Client: The target is a bacterial MmcQ/YjbR family DNA-binding protein: MNQPSTLKERILQYAQVHLGAEPEHLWAKFPRYAVLRHSENAKWFAVFLEVPGTRLGLERPESVDILDVKCGPLLAGSLLGIPGILPAYHMNKSNWVTLLLDGSLPEEEIIRLLELSYDLTKPAARRAGRPKAE

The starting nanobody, numbered sequentially along its chain, is: QVQLQESGGGLVQAGGSLRLSCVASGRSISDDLMVWFRQAPGKERKFVAAIKDGETQYAESVKGRFTISRDNAKNTVHLQMNSLKPEDTAVYYCHSLQSGSLDNYWGKGTQVTVSS

Consultant: Every structure and binding effect discussed here is computed, not measured.

Client: The first candidate is p.Ser101Gly in the binder's CDR3, where serine only grazes target Ser78 and Ile82. Is it predicted to bind more tightly or more loosely than the starting design?

Consultant: Far more loosely, so the starting design remains the baseline. No reliable binding pose emerges. Such slight contacts hardly explain the loss, though glycine may make the loop too flexible.

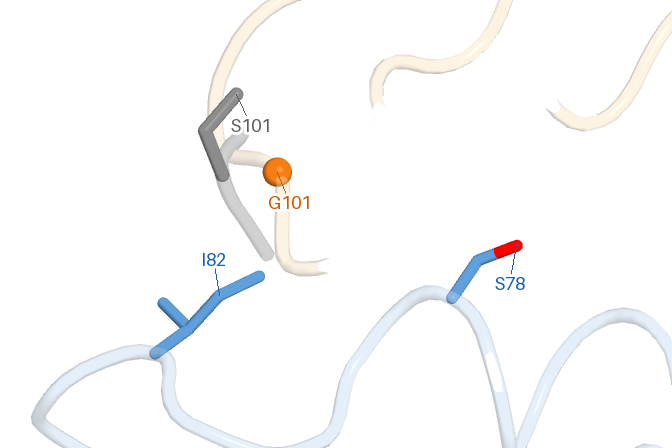
Binder p.Ser101Gly is overlaid on the baseline pose, with the old side chain gray, the new residue orange, and target Ser78 and Ile82 blue. Here and below, any dashes link polar atoms that lie close in one sampled model; a bond that most other predictions lack is treated as absent in the text.

Client: Suppose p.His95Tyr is present, replacing a CDR3 histidine that just brushes target Arg112. Is the predicted binder a poorer one?

Consultant: No, a better one, and it becomes the baseline. Tyr95 hydrogen-bonds to target Arg112 and packs against Leu116. The longer side chain probably suits this helix by offering a hydroxyl to the arginine and a ring to the leucine.

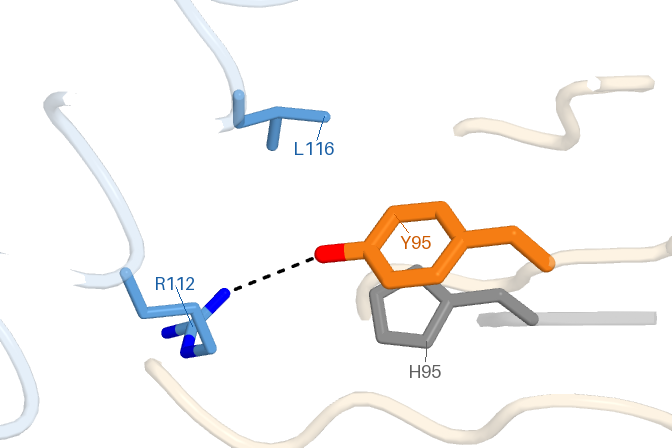
Binder p.His95Tyr is shown with target Arg112 and Leu116.

Client: Binder Ala50 in CDR2 grazes target Leu74, while in CDR3, Ser99 grazes target Ser78 and Asn104 rests against Arg112. Is predicted binding lower or higher after p.Ala50Asp + p.Ser99Lys + p.Asn104Thr?

Consultant: Much lower, with no dependable pose, so the baseline stands. A charge beside a leucine could be costly, as could disturbing the arginine contact, but these effects cannot be separated.

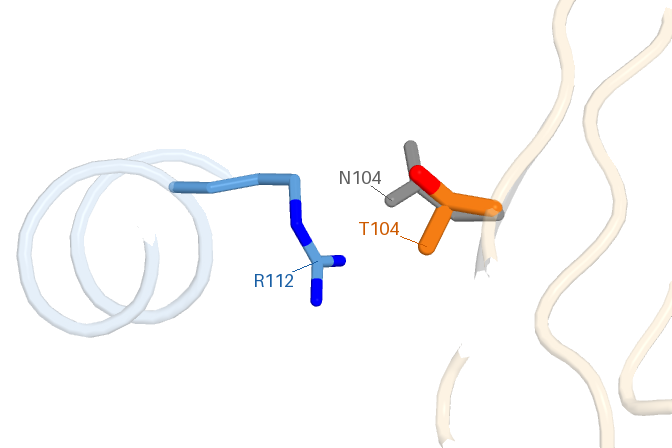
Binder p.Asn104Thr is overlaid on the baseline pose beside target Arg112.

Client: In CDR1, binder Leu33 packs against target Leu74 and Leu75. True or false: p.Leu33Val costs some predicted binding.

Consultant: True, a great deal is lost, and leucine stays. The complex has no convincing arrangement. Valine is also hydrophobic, but it is shorter and may not reach the target's leucine pair.

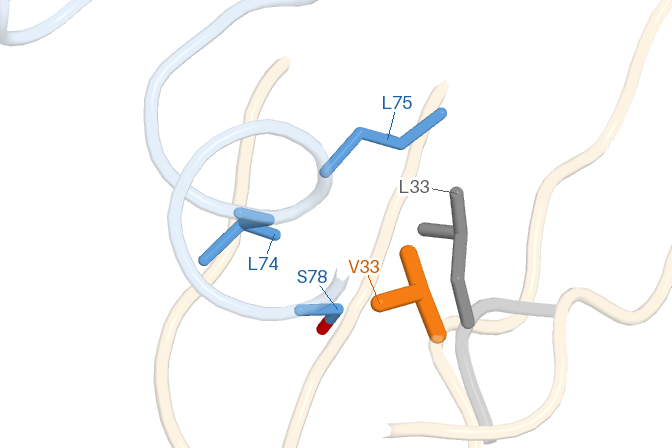
Binder p.Leu33Val is shown with target Leu74, Leu75 and Ser78.

Client: What happens to predicted affinity with p.Ile51Val, at a CDR2 isoleucine that scarcely meets target Leu74?

Consultant: It holds about steady, and the baseline keeps isoleucine. Valine makes the same marginal contact, so the missing methyl group probably contributes little to the interface.

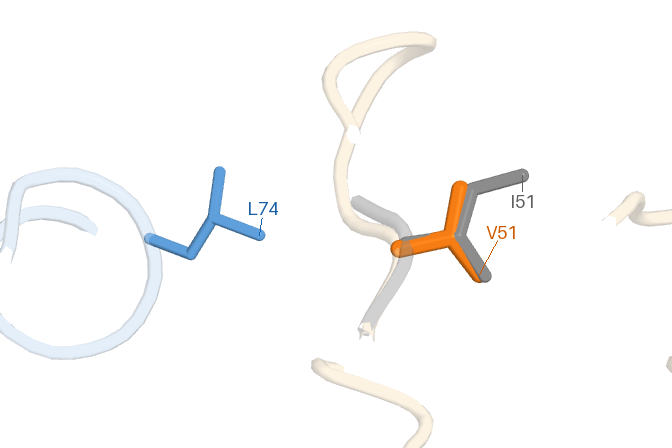
Binder p.Ile51Val is shown with target Leu74.

Client: Binder Leu33 sits against target Leu74 and Leu75, binder Val35 brushes Leu120, and binder Asn104 leans on Arg112. Does p.Leu33Phe + p.Val35Thr + p.Asn104Leu bind more tightly or more loosely than the baseline?

Consultant: Far more loosely in the prediction, so none is kept. There is no trustworthy pose to interpret, and with the substitutions made together, the loss cannot be pinned on any one of them.

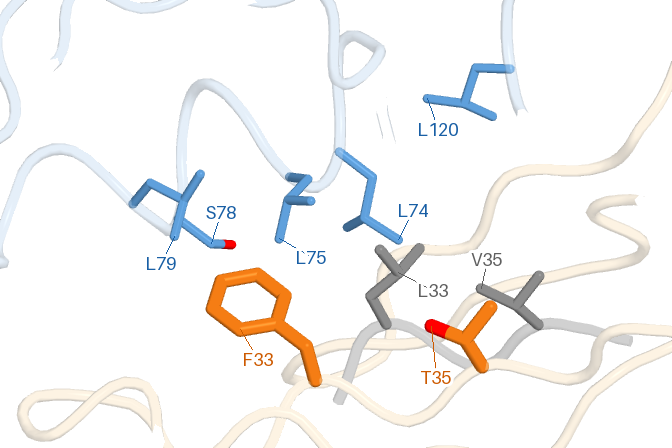
Binder p.Leu33Phe + p.Val35Thr is shown with target Leu74, Leu75, Ser78, Leu79 and Leu120.

Client: Suppose p.Leu33Tyr + p.Gln57Glu + p.Ser101Thr is present. Binder Leu33 contacts that same leucine pair, Gln57 in CDR2 hydrogen-bonds to the backbone of target Leu120, and binder Ser101 grazes Ser78 and Ile82. Does the binder become poorer?

Consultant: No, it is predicted to be better, and all three join Tyr95 in the baseline. The pose shifts. Tyr33 reaches target Leu116 as well as Leu74 and Leu75, Glu57 lies against target Pro73 and Leu74, and Thr101 just brushes target Glu109 and Arg112.

Elsewhere, binder Leu97 gains packing against target Leu75, and binder Asp103 forms a salt bridge with Arg112. In exchange, binder Phe37 leaves target Leu116, binder Lys52 leaves Ser78, and binder Tyr95 loses its hydrogen bond to Arg112. Binder Glu44 also comes near the like-charged target Glu40. The new packing and salt bridge plausibly outweigh these costs, though this candidate alone cannot credit any single substitution.

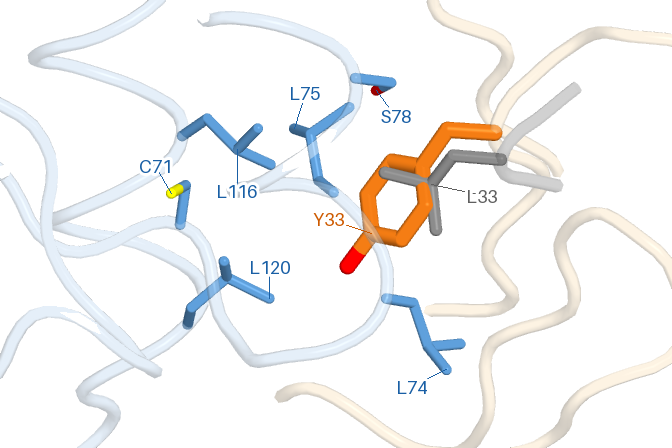
Binder p.Leu33Tyr is shown with target residues including Leu74, Leu75 and Leu116.

Client: Binder Tyr33 now touches those target leucines, and binder Lys52 rests on Leu74. Binder Leu102 nestles against target Ile82, Glu109 and Leu113, with its backbone hydrogen-bonded to Arg112. Is predicted binding lower or higher after p.Tyr33Gly + p.Lys52Asn + p.Leu102Met?

Consultant: Much lower, and the baseline is unchanged. No credible pose is found. Removing the ring, shortening the lysine and reshaping the leucine could each weaken packing, but their shares are unknown.

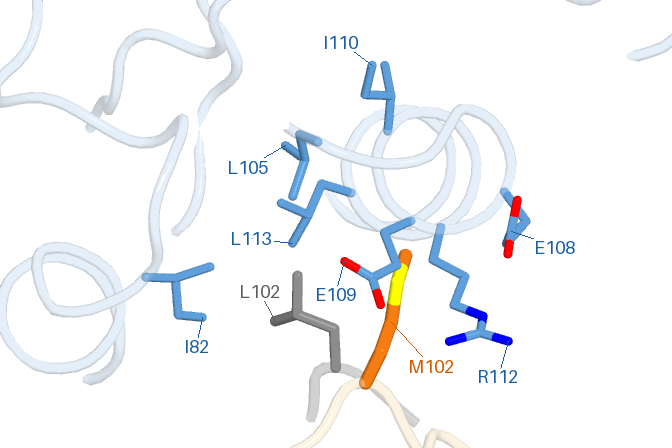
Binder p.Leu102Met is overlaid on the baseline pose near target Ile82, Glu109, Arg112 and Leu113.

Client: True or false: p.Lys52Gln alone, at the CDR2 lysine lying against target Leu74, costs some predicted binding.

Consultant: True, and the loss is large, so lysine stays. Gln52 makes only glancing contact with target Leu74, Leu75 and Ser78. Lysine's long hydrocarbon stem probably covers Leu74 better. Its charge may matter too, although no salt bridge points to that.

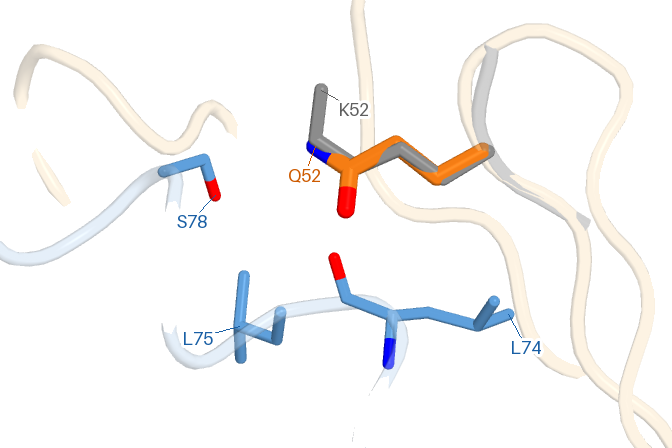
Binder p.Lys52Gln is shown with target Leu74, Leu75 and Ser78.

Client: What happens to affinity with p.Leu102Ser, at the CDR3 leucine that contacts target Ile82, Glu109 and Leu113?

Consultant: Predicted affinity falls sharply, and leucine is retained. The binder cannot be placed with confidence. Serine could in principle keep the backbone hydrogen bond to target Arg112, so the likelier cause is that a small polar side chain cannot fill this largely hydrophobic site.

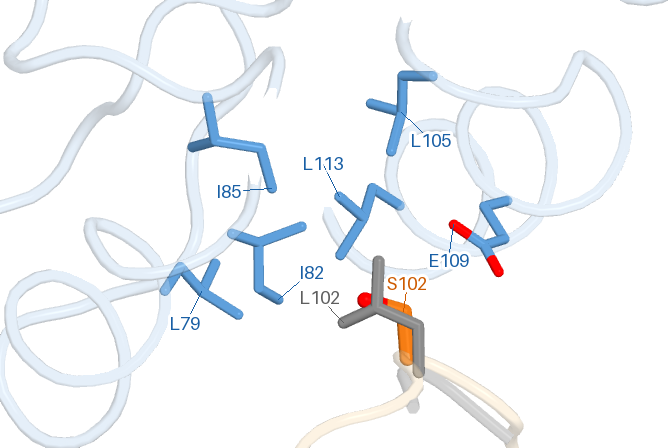
Binder p.Leu102Ser is overlaid on the baseline pose near target Ile82, Glu109 and Leu113.

Client: In CDR3, Tyr95 rests on target Leu116, Leu97 rests on target Leu75, and Thr101 skims target Glu109 and Arg112. Is p.Tyr95Phe + p.Leu97Gly + p.Thr101Ile expected to bind more tightly or more loosely than the baseline?

Consultant: Far more loosely, with no reliable pose, and it is set aside. Glycine removes a packing side chain and may loosen the loop, which makes it a reasonable suspect, but the other substitutions may contribute.

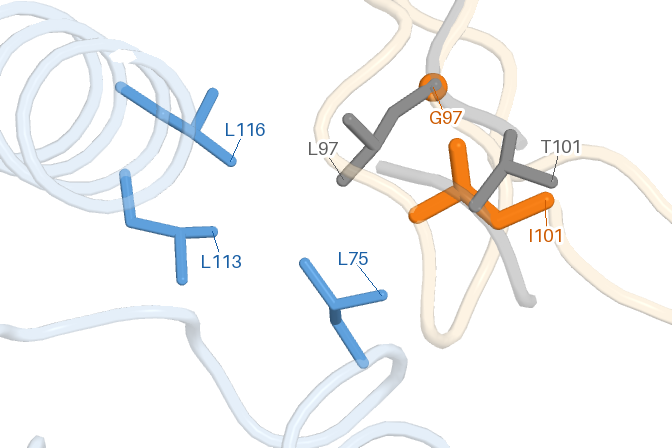
Binder p.Leu97Gly + p.Thr101Ile is overlaid on the baseline pose near target Leu75, Leu113 and Leu116.

Client: Suppose CDR2 carries p.Glu55Phe + p.Thr56Trp + p.Glu57Leu. Its Glu55 and Thr56 hardly touch target Leu74, while its Glu57 packs against Pro73 and Leu74. Is the predicted binder poorer?

Consultant: Yes, much poorer, so the baseline stands. No clear pose remains to explain why. The bulky rings may crowd the interface or distort the loop, even though the nearby target residues are nonpolar.

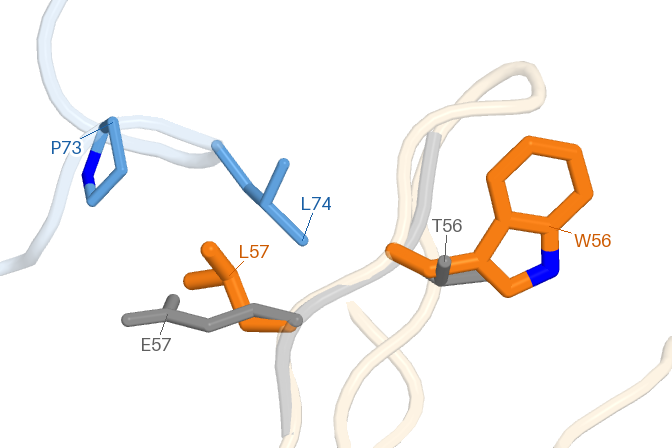
Binder p.Thr56Trp + p.Glu57Leu is overlaid on the baseline pose beside target Pro73 and Leu74.

Client: Binder Glu57 contacts target Pro73 and Leu74, binder Tyr95 contacts Leu116, and binder Leu97 contacts Leu75. Is computed binding lower or higher after p.Glu57Gln + p.Tyr95His + p.Leu97Ile?

Consultant: Far lower, and nothing carries forward. The binding arrangement is uncertain. Restoring histidine undoes an earlier gain and may account for part of the drop, but neither it nor the other changes are isolated here.

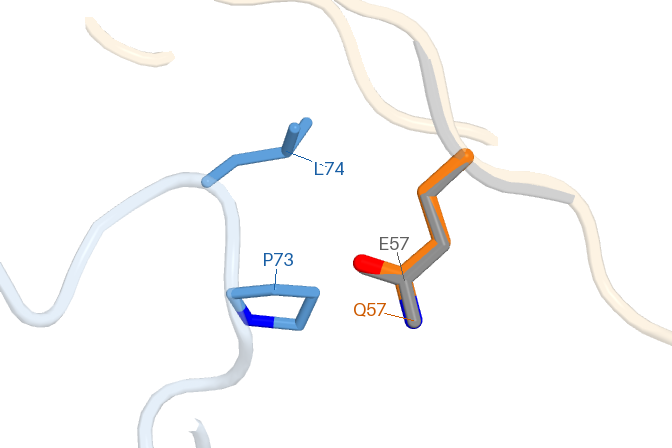
Binder p.Glu57Gln is overlaid on the baseline pose beside target Pro73 and Leu74.

Client: True or false: p.Tyr33Leu, restoring the original CDR1 residue where tyrosine spans target Leu74, Leu75 and Leu116, costs some predicted binding.

Consultant: True, some is lost, so tyrosine stays. Leu33 keeps target Leu74 and Leu75 but misses Leu116, and the pose shifts. Binder Lys52 regains target Ser78, binder Glu57 hydrogen-bonds to the Leu74 backbone, and binder Gly100 forms a backbone-to-backbone hydrogen bond with Ser78.

However, binder Leu97 leaves target Leu75, and binder Asp103 loses its salt bridge to Arg112. This single substitution isolates a benefit from Tyr33, which probably both extends the packing and supports a pose that lets CDR3 make those contacts.

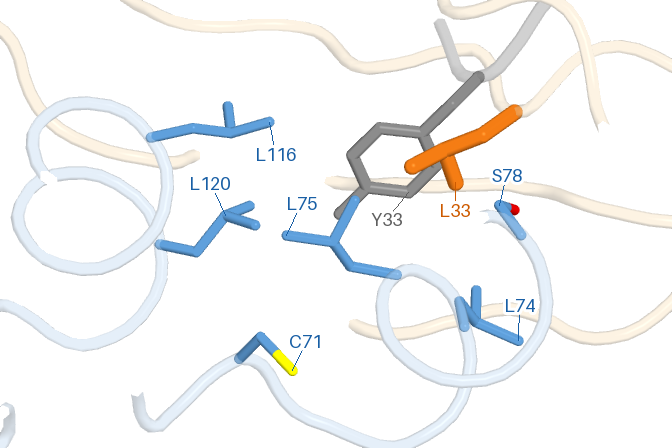
Binder p.Tyr33Leu is shown with target residues including Leu74, Leu75 and Leu116.

Client: What happens to affinity with p.Tyr33Asp + p.Thr56Asp + p.Leu102Phe? Binder Tyr33 covers target Leu74, Leu75 and Leu116, binder Thr56 grazes Leu74, and binder Leu102 meets Ile82, Glu109 and Leu113.

Consultant: Predicted affinity falls steeply, without a dependable pose, and the baseline is kept. Burying aspartate among leucines is probably costly, and phenylalanine may fit poorly at position 102, but the causes are entangled.

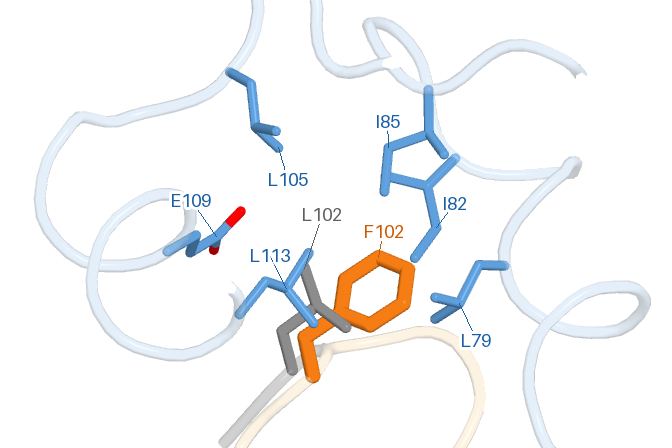
Binder p.Leu102Phe is overlaid on the baseline pose near target Ile82, Glu109 and Leu113.

Client: Which design is best overall?

Consultant: The one carrying p.Leu33Tyr + p.Gln57Glu + p.His95Tyr + p.Ser101Thr. It is predicted to bind far better than the starting design, with a confidently modelled interface. Its sequence is: QVQLQESGGGLVQAGGSLRLSCVASGRSISDDYMVWFRQAPGKERKFVAAIKDGETEYAESVKGRFTISRDNAKNTVHLQMNSLKPEDTAVYYCYSLQSGTLDNYWGKGTQVTVSS

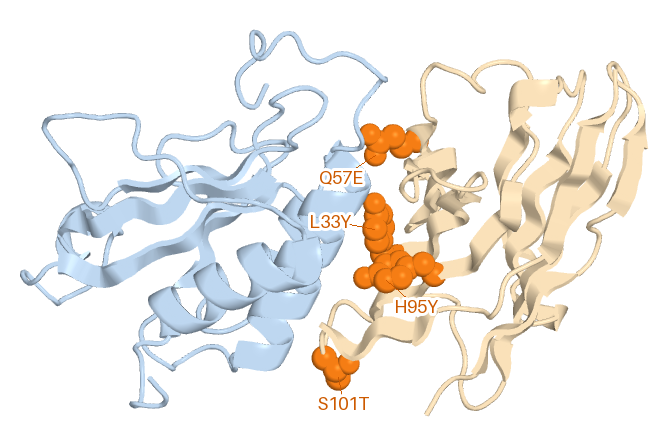
The whole final complex shows the target in pale blue and the binder in pale orange, with side chains that differ from the start as orange spheres.

Client: What does this target want from a binder?

Consultant: The predictions favor well-fitted cover for its hydrophobic helix surfaces. Single substitutions support tyrosine at binder position 33 across target Leu74, Leu75 and Leu116, tyrosine at 95 against Leu116, a long lysine at 52 over Leu74, and leucine at 102 against Ile82 and Leu113.

Other modelled contacts are not tested individually. Binder Glu57 meets target Pro73 and Leu74, binder Leu97 covers Leu75, and binder Asp103 and Asn104 engage Arg112. In the binder's framework, Arg45 forms a salt bridge with target Asp119, and Phe47 rests on target Leu120.

The predictions disfavor valine at binder position 33, glutamine at 52, glycine at 101 and serine at 102, while valine at 51 is tolerated. Less certainly, because the evidence comes from combined substitutions, they argue against adding aspartate beside the target's leucines or loading CDR2 with bulky hydrophobic side chains.